Side-chain swaps in a minibinder against Thoeris protein ThsB

The binder covered a patch of helices and loops on its target, the Thoeris protein ThsB TIR-like domain-containing protein from an Actinomycetes bacterium. One helix presented a phenylalanine and a small alanine among glutamates and lysines, while nearby loops offered aromatic side chains and exposed backbone.

Target sequence: MAKVRLFISYDYDNDAFLTEALVEQSKKTDSPFEFTDASVKVHLTGDWEEKVRGRIDRADQVAVICGKNTTTATGVTAEIEIAQALGKPYFLLAGYSSGGNKKPKSALASDKMYEWTWPNLKSLISGNR

Starting sequence of the 89-residue minibinder: MEAHFLVVGAEEDVKRVQDLLEKRAAELGLVHNPSFIPPDPGDEWTLAFKPMAPDGSEFSDEIMEKLRETADFLREKFPGKIRLRLFEQ

Folding the sequences together gives this model.
């Protein structure tokens, strides 16, 4: 069964360490996904948006890690807007078990933020919303 | 320098590690933001744990060495029970 190619959108300044947990989960034998490109290390300048658009376009889905400062994460806001423009499926994960996780500005009111568990992640990757 | 821990193991062991990391962070004057991720029933839990200076500054070499010592201590305390990685950036 082909794995879903996943782009991770996250608040680089605050939440980058959470991507390592997602990388570890991708190595599980029942993992339904793999990464196309895990890093958003360059601030939006010049043609940065064109490069990120290419990465999102090559992905099958976008996973958005929501943290405590995600409302002001301009990279995440832009990446979701790109996914929306391309018709690319995306979903929101609550990054911190303590709560206080914020939706990015560009998320729709109807976008649910899902608890980050392995069962939920597998279900989301399969297309369930 | 920045650092974070990734810990995988049984629920009870990972929760114990989280408690010890929180205590150690407090002893070092650091704050933290854990993510504790449930697995399928009967499988291993994942903890992502990032200690941070309260002012957002990077760690001194002394703090980083103490975090390395903490990683070693935790591995020895939970032999064969956890997989623990310390990431340094």

In the starting model, the binder laid strands 1, 3 and 4 against the target helix bearing Phe17, Glu20, Ala21 and Glu24. Strand 2 met the target loops around Tyr96 and Trp116, and the binder loop that followed it reached target Lys28 and Lys122. All structures and binding outcomes here were computed, and none was measured. Each candidate carried one swap and was compared with the working design, meaning the best design up to that point.

1. Asp43→Ala changed a binder loop residue that formed a salt bridge with target Lys28. The swap was a large loss for predicted binding and was not kept. Alanine hardly reached Lys28, although binder Pro34 gained a backbone hydrogen bond with target Ser97. The lost bridge need not have been the cause, since this loop position may simply have preferred a polar, well-hydrated side chain.

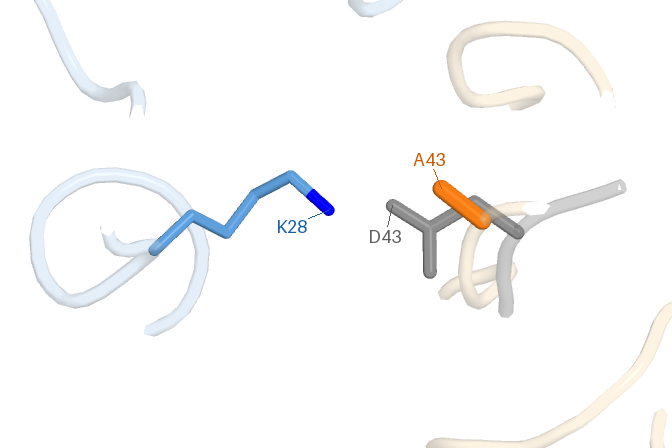
Asp43→Ala beside target Lys28, with the old side chain in gray, the new one in orange and the target residue in blue. Here and below, any dashes link polar atoms that lie close in one sampled model; the text goes by what most predictions agree on, which may be fewer bonds.

2. Leu6→Ala shortened a strand 1 side chain that rested against target Ala21 and Glu24. It greatly weakened predicted binding, and leucine stayed. The variant could not be placed on the target with confidence. Leucine probably filled the space over the small Ala21, which a single methyl group could not do.

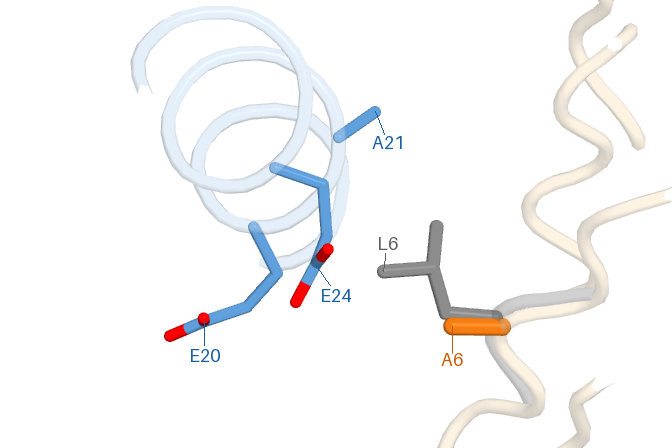
Leu6→Ala, with the variant laid onto the earlier design's pose, near target Glu20, Ala21 and Glu24.

3. Phe87→Leu replaced a strand 4 ring that lay against target Glu20. In the prediction the change seemed to hurt badly, and it was dropped. No reliable bound arrangement emerged. A broad, flat ring may have covered the carbon stem of the glutamate in a way that the smaller, branched leucine could not.

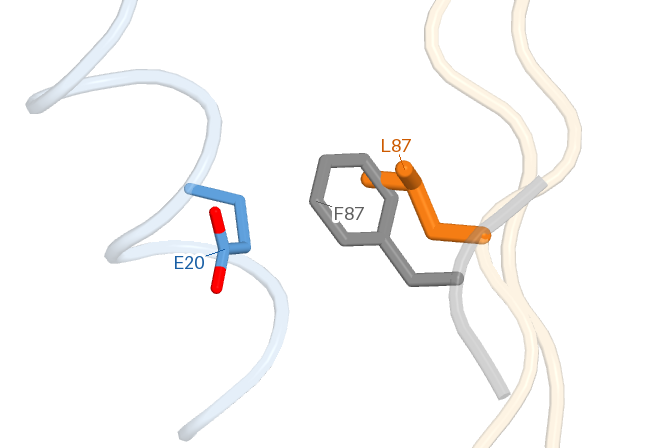
Phe87→Leu next to target Glu20.

4. Leu6→Gln put an amide where the binder's leucine met target Ala21 and Glu24. The change hurt modelled binding severely, so the starting design remained the working design. The model gave no trustworthy placement for this variant. Glutamine offered length and alanine offered nonpolar character, so their shared failure suggested that the position needed both.

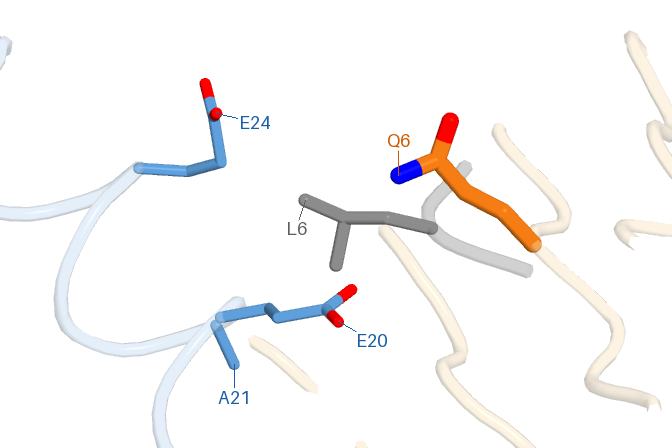
Leu6→Gln facing target Glu20, Ala21 and Glu24.

5. Arg83→Leu altered the strand 4 residue that made a salt bridge with target Glu24. With leucine in place, the binder was predicted to fall far short of the working design, and arginine was retained. How the variant sat on the target was left uncertain. A hydrophobic side chain may have been unsuited to this polar spot, an effect this candidate could not separate from the loss of charge.

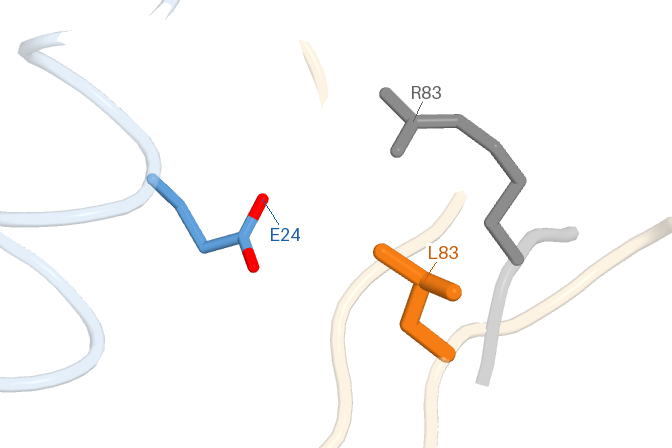
Arg83→Leu near target Glu24.

6. Phe36→Leu was examined at a strand 2 position that only grazed target Ser97. Predicted binding was enhanced by it, and the swap entered the working design. Leu36 made a backbone hydrogen bond to Ser97, and binder Val8 came to rest against target Glu24. Since neither new contact used the leucine side chain, the smaller residue probably helped indirectly, by letting the strands settle against the target.

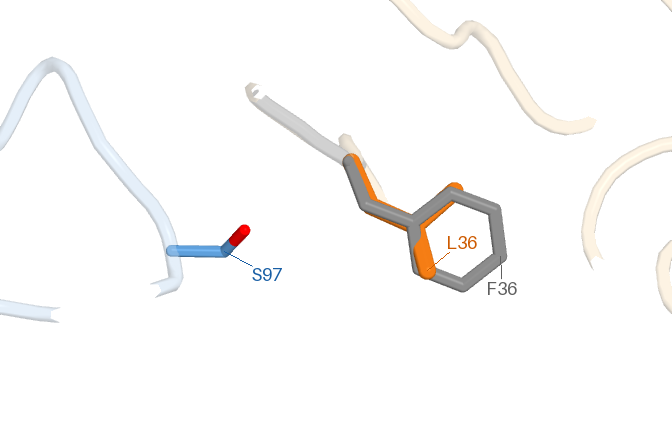
Phe36→Leu alongside target Ser97.

7. Thr46→Leu exchanged a small polar residue on strand 3 that scarcely reached target Ala21. The swap was a gain for computed binding and was carried forward with Leu36. The new leucine lay against target Ala21, Glu24 and Gln25. Its longer, nonpolar side chain probably covered the alanine and the carbon stems of its neighbours, extending the patch already held by binder Leu6.

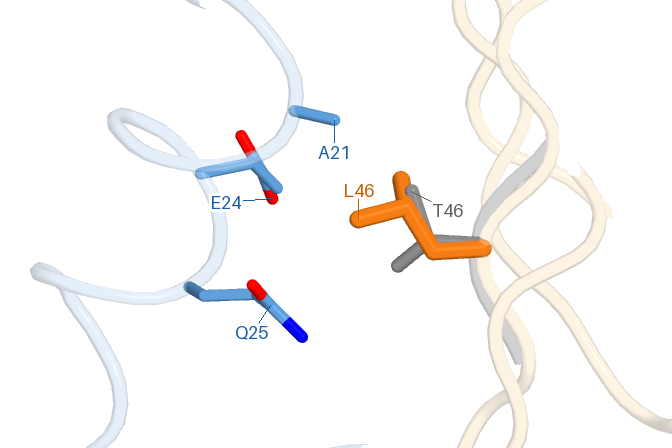
Thr46→Leu with target Ala21, Glu24 and Gln25.

8. Pro38→Gly removed a binder loop ring that sat against target Thr117, at a residue sharing a backbone hydrogen bond with target Trp118. It sharply weakened predicted binding and was discarded. Glycine lost that bond and only brushed target Trp116 and Thr117. Binder Ile37 also left Thr117, and binder Pro34 lost a hydrogen bond to target Ser97. Binder Ser35 gained contact with target Tyr96, while binder Asp40 traded its closeness to target Asp30 for packing and a hydrogen bond with target Gln25. So wide a rearrangement suggested that proline had been holding the loop in shape.

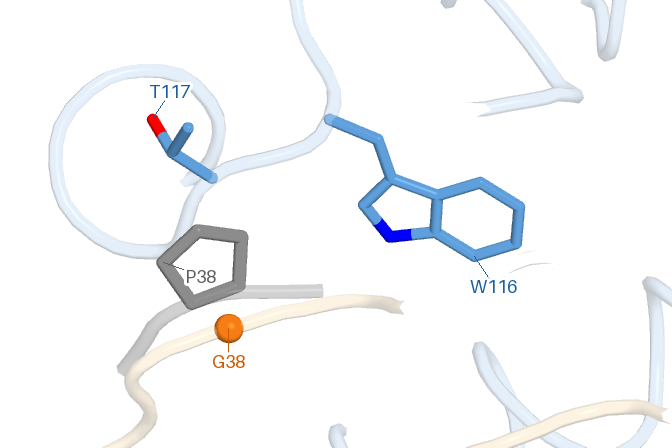
Pro38→Gly beside target Trp116 and Thr117.

9. Arg83→His placed a shorter, mostly uncharged side chain where arginine paired with target Glu24. The change seemed to do little to predicted binding, and arginine stayed. Histidine made no lasting contact with the target. The salt bridge therefore looked dispensable in this working design, and histidine's polarity may have set it apart from the leucine tried earlier.

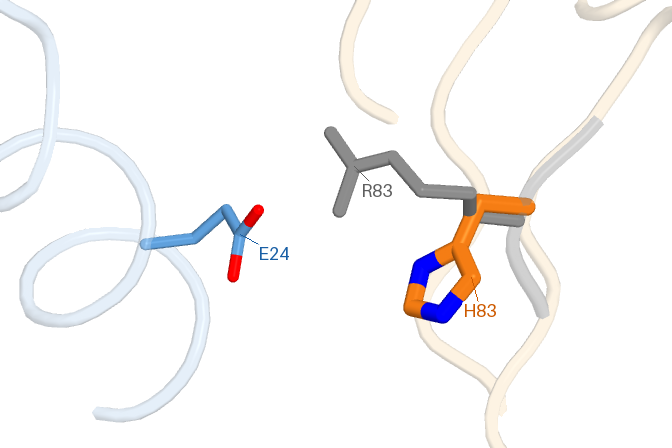
Arg83→His near target Glu24.

10. Pro34→Leu changed a strand 2 residue whose backbone formed a hydrogen bond to target Ser97 in the working design. The change helped modelled binding and was adopted. Leu34 made only glancing contact with target Tyr96 and Ser97, and the hydrogen bond was gone, so the contacts did not explain the gain. One possibility was that the strand benefited from losing proline, which lacks a backbone NH and fits poorly in regular strands.

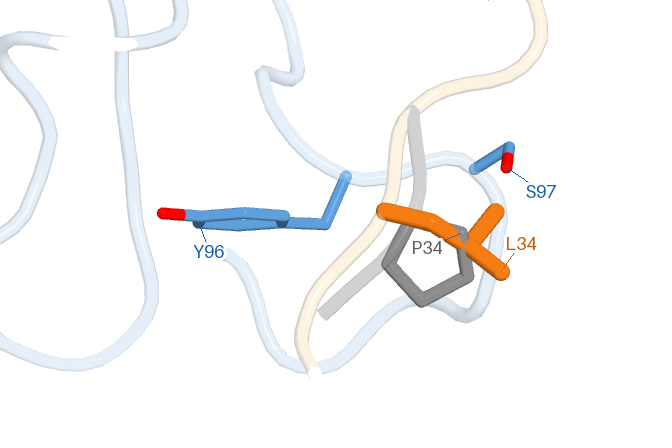
Pro34→Leu next to target Tyr96 and Ser97.

11. Leu34→Met replaced the new leucine, which lightly touched target Tyr96 and Ser97. With methionine in place, the binder roughly matched the working design in the prediction, and Leu34 was retained. Methionine skimmed the same two residues as well as target Phe17. The tie fitted the idea that backbone shape mattered more here than a particular side-chain contact.

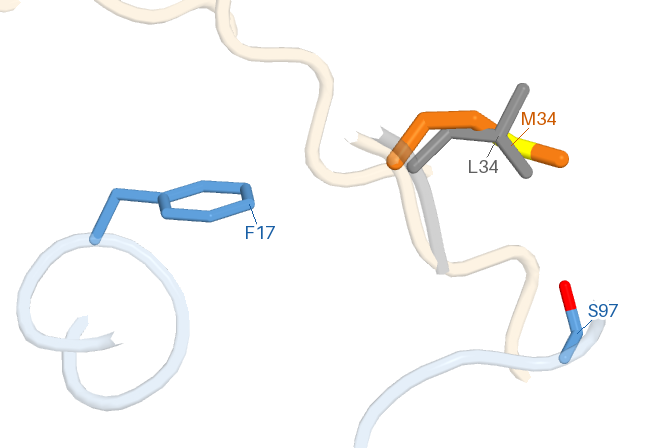
Leu34→Met with target Phe17 and Ser97.

12. Leu46→Arg was examined where the binder's leucine covered target Ala21, Glu24 and Gln25. Computed binding was greatly diminished by it, and leucine stayed. Arginine lay along target Glu24 and Lys28, giving up Ala21 and Gln25 and bringing its positive charge close to the lysine's. Lost nonpolar packing and charge repulsion probably both contributed.

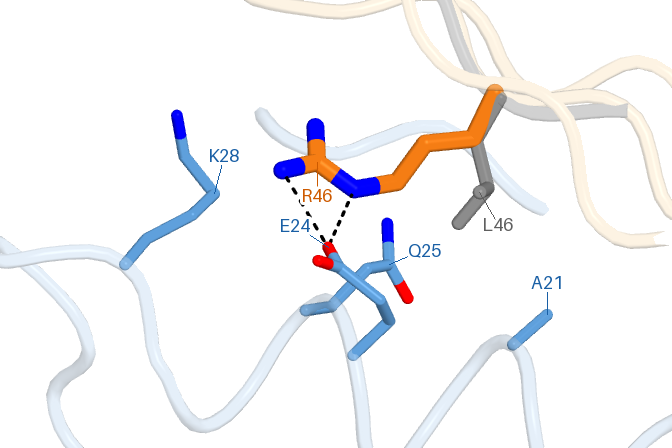
Leu46→Arg among target Ala21, Glu24, Gln25 and Lys28.

13. Pro38→Ile put a branched side chain at the loop position that contacted target Thr117 and bonded to the backbone of target Trp118. The swap was a loss for predicted binding, though a smaller one than with glycine, and was not kept. Isoleucine preserved both interactions, and binder Leu34 gained a backbone hydrogen bond with target Ser97, so the contacts did not account for the decline. Isoleucine may have supplied proline's bulk without its rigidity.

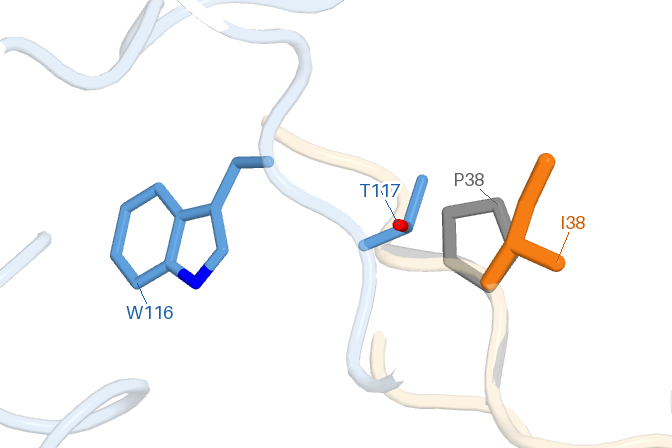
Pro38→Ile beside target Trp116 and Thr117.

14. Asp40→Met removed a charge from the binder loop that paired with target Lys122 but also sat near the like-charged target Asp30. It weakened modelled binding, and aspartate was retained. Methionine rested against target Pro119 and Lys122. The salt bridge was apparently worth more than the new packing and the relief from repulsion together.

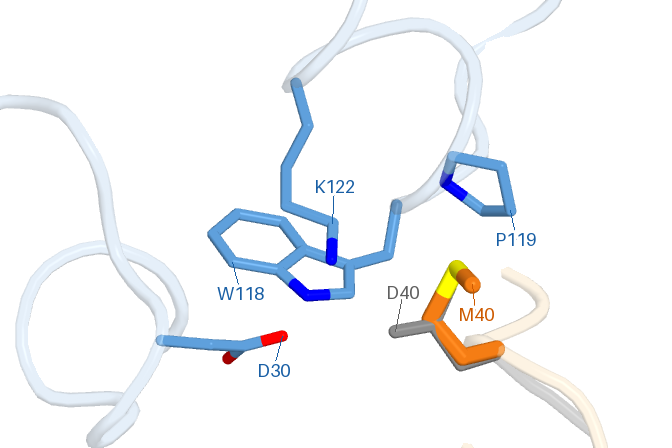
Asp40→Met with target Asp30, Trp118, Pro119 and Lys122.

15. Asp40→Leu set a branched nonpolar residue in place of the same aspartate, between target Asp30 and Lys122. The change seemed to hurt predicted binding greatly and was rejected. Leucine packed only against target Pro119, and binder Ile37 lost its contact with target Thr117. Leucine may have fared worse than the more flexible methionine because it gave up Lys122 altogether and disturbed nearby packing.

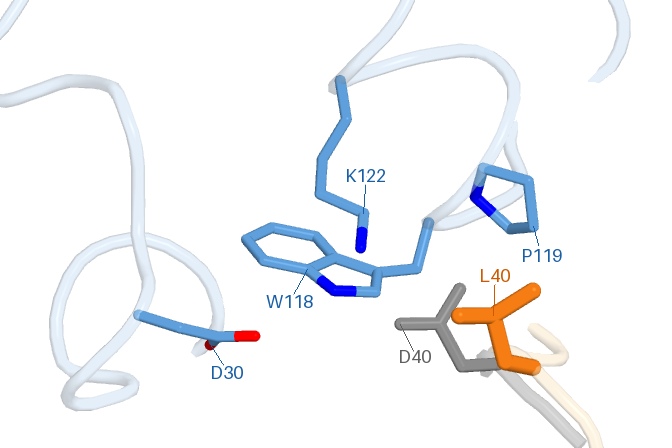
Asp40→Leu with target Asp30, Trp118, Pro119 and Lys122.

16. Asp43→Lys reversed the charge of the loop residue bridged to target Lys28. The change was about neutral for computed binding, and the working design kept aspartate. The new lysine found no steady partner on the target, so the bridge was evidently not essential. Set beside the alanine result, this suggested that a water-loving side chain of either charge could serve, although the two swaps were made in different working designs.

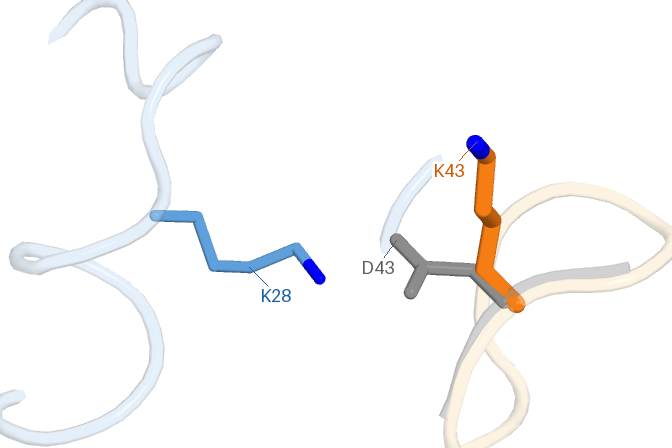
Asp43→Lys near target Lys28.

17. Asp43→Pro introduced a backbone-constraining ring where aspartate paired with target Lys28. With proline in place, the binder was predicted to underperform the working design by a wide margin, and the swap was dropped. Pro43 had no stable contact with the target. Binder Ile37 and Pro38 both came away from target Thr117, and the backbone bond to target Trp118 disappeared, while binder Ser35 gained a hydrogen bond to the backbone of target Ser97. Proline probably bent the loop enough to dislodge contacts several residues away.

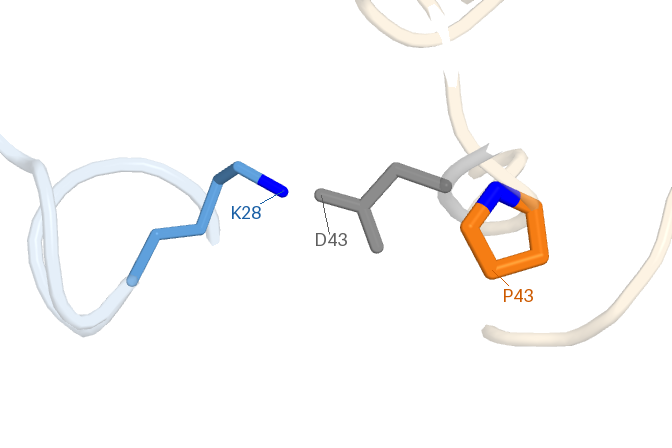
Asp43→Pro near target Lys28.

18. Arg83→Gln was examined at the strand 4 salt bridge to target Glu24. Predicted binding was essentially unaffected by it, and arginine remained. Like histidine, glutamine kept no consistent contact with the target. Both results pointed to polarity mattering more than charge, with the caveat that leucine had been tried only in the starting design, which may have been easier to disrupt.

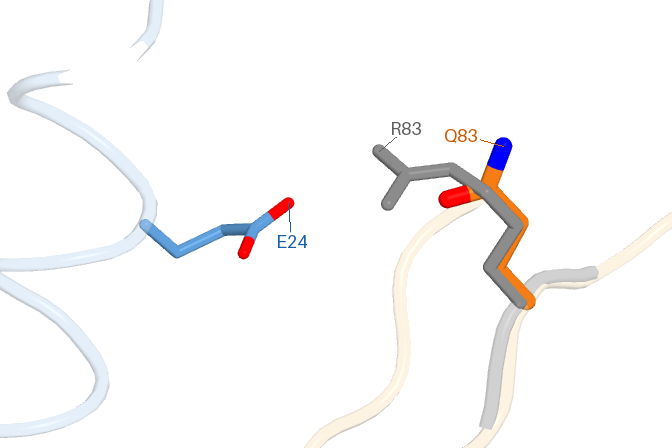
Arg83→Gln next to target Glu24.

19. Phe49→Trp enlarged a strand 3 ring that made only faint contact with target Phe17. The swap was roughly binding-neutral in the prediction and was not adopted. Tryptophan touched Phe17 just as lightly, although binder Leu34 gained a backbone hydrogen bond with target Ser97. Side chains alternate sides along a strand, and binder Ala48 and Lys50 both met Phe17, so the residue between them probably pointed away.

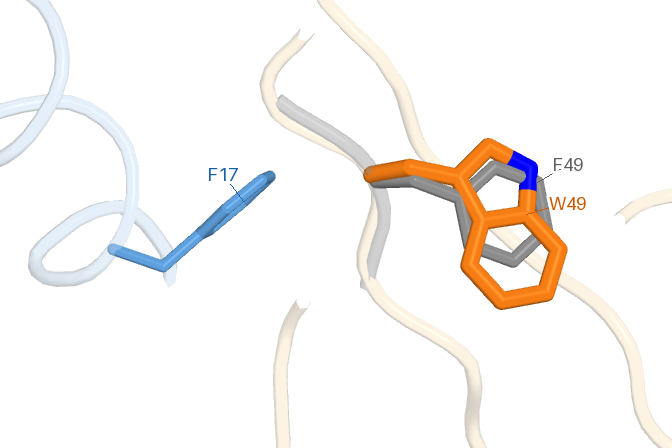
Phe49→Trp beside target Phe17.

The best design overall was candidate 10, which combined Phe36→Leu, Thr46→Leu and Pro34→Leu. It was predicted to bind far better than the starting design, and its interface was modelled with confidence.

Final sequence: MEAHFLVVGAEEDVKRVQDLLEKRAAELGLVHNLSLIPPDPGDEWLLAFKPMAPDGSEFSDEIMEKLRETADFLREKFPGKIRLRLFEQ

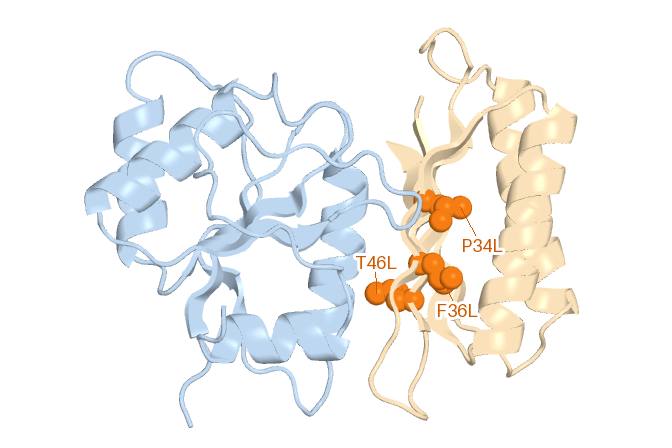
The whole final complex, with the target in pale blue, the binder in pale orange and the side chains of binder Leu34, Leu36 and Leu46 as orange spheres.

The predictions favored nonpolar cover for the target helix around Glu20, Ala21, Glu24 and Gln25. That meant leucines at binder positions 6 and 46 and an aromatic ring at 87, with Val8 alongside. Binder His4, Asn33, Ala48 and Lys50 surrounded target Phe17, but their preferences went untested.

Along the target loops, the favored design made hydrogen bonds from binder Ser35, Leu36 and Pro38 to target Gly95, Ser97 and Trp118, respectively, and laid binder Ile37 against target Trp116 and Thr117. In the binder, the predictions preferred proline at 38, leucine over phenylalanine at 36, and leucine or methionine over proline at 34. Of the three salt bridges, only that from binder Asp40 to target Lys122 found no tolerated substitute, while binder positions 43 and 83 appeared to need just a polar side chain.

The binder swaps to avoid, by these predictions, were a small or polar residue at 6, leucine for the ring at 87, a positive charge at 46 beside target Lys28, a more flexible residue at 38, and nonpolar residues at 40, 43 or 83, including proline at 43.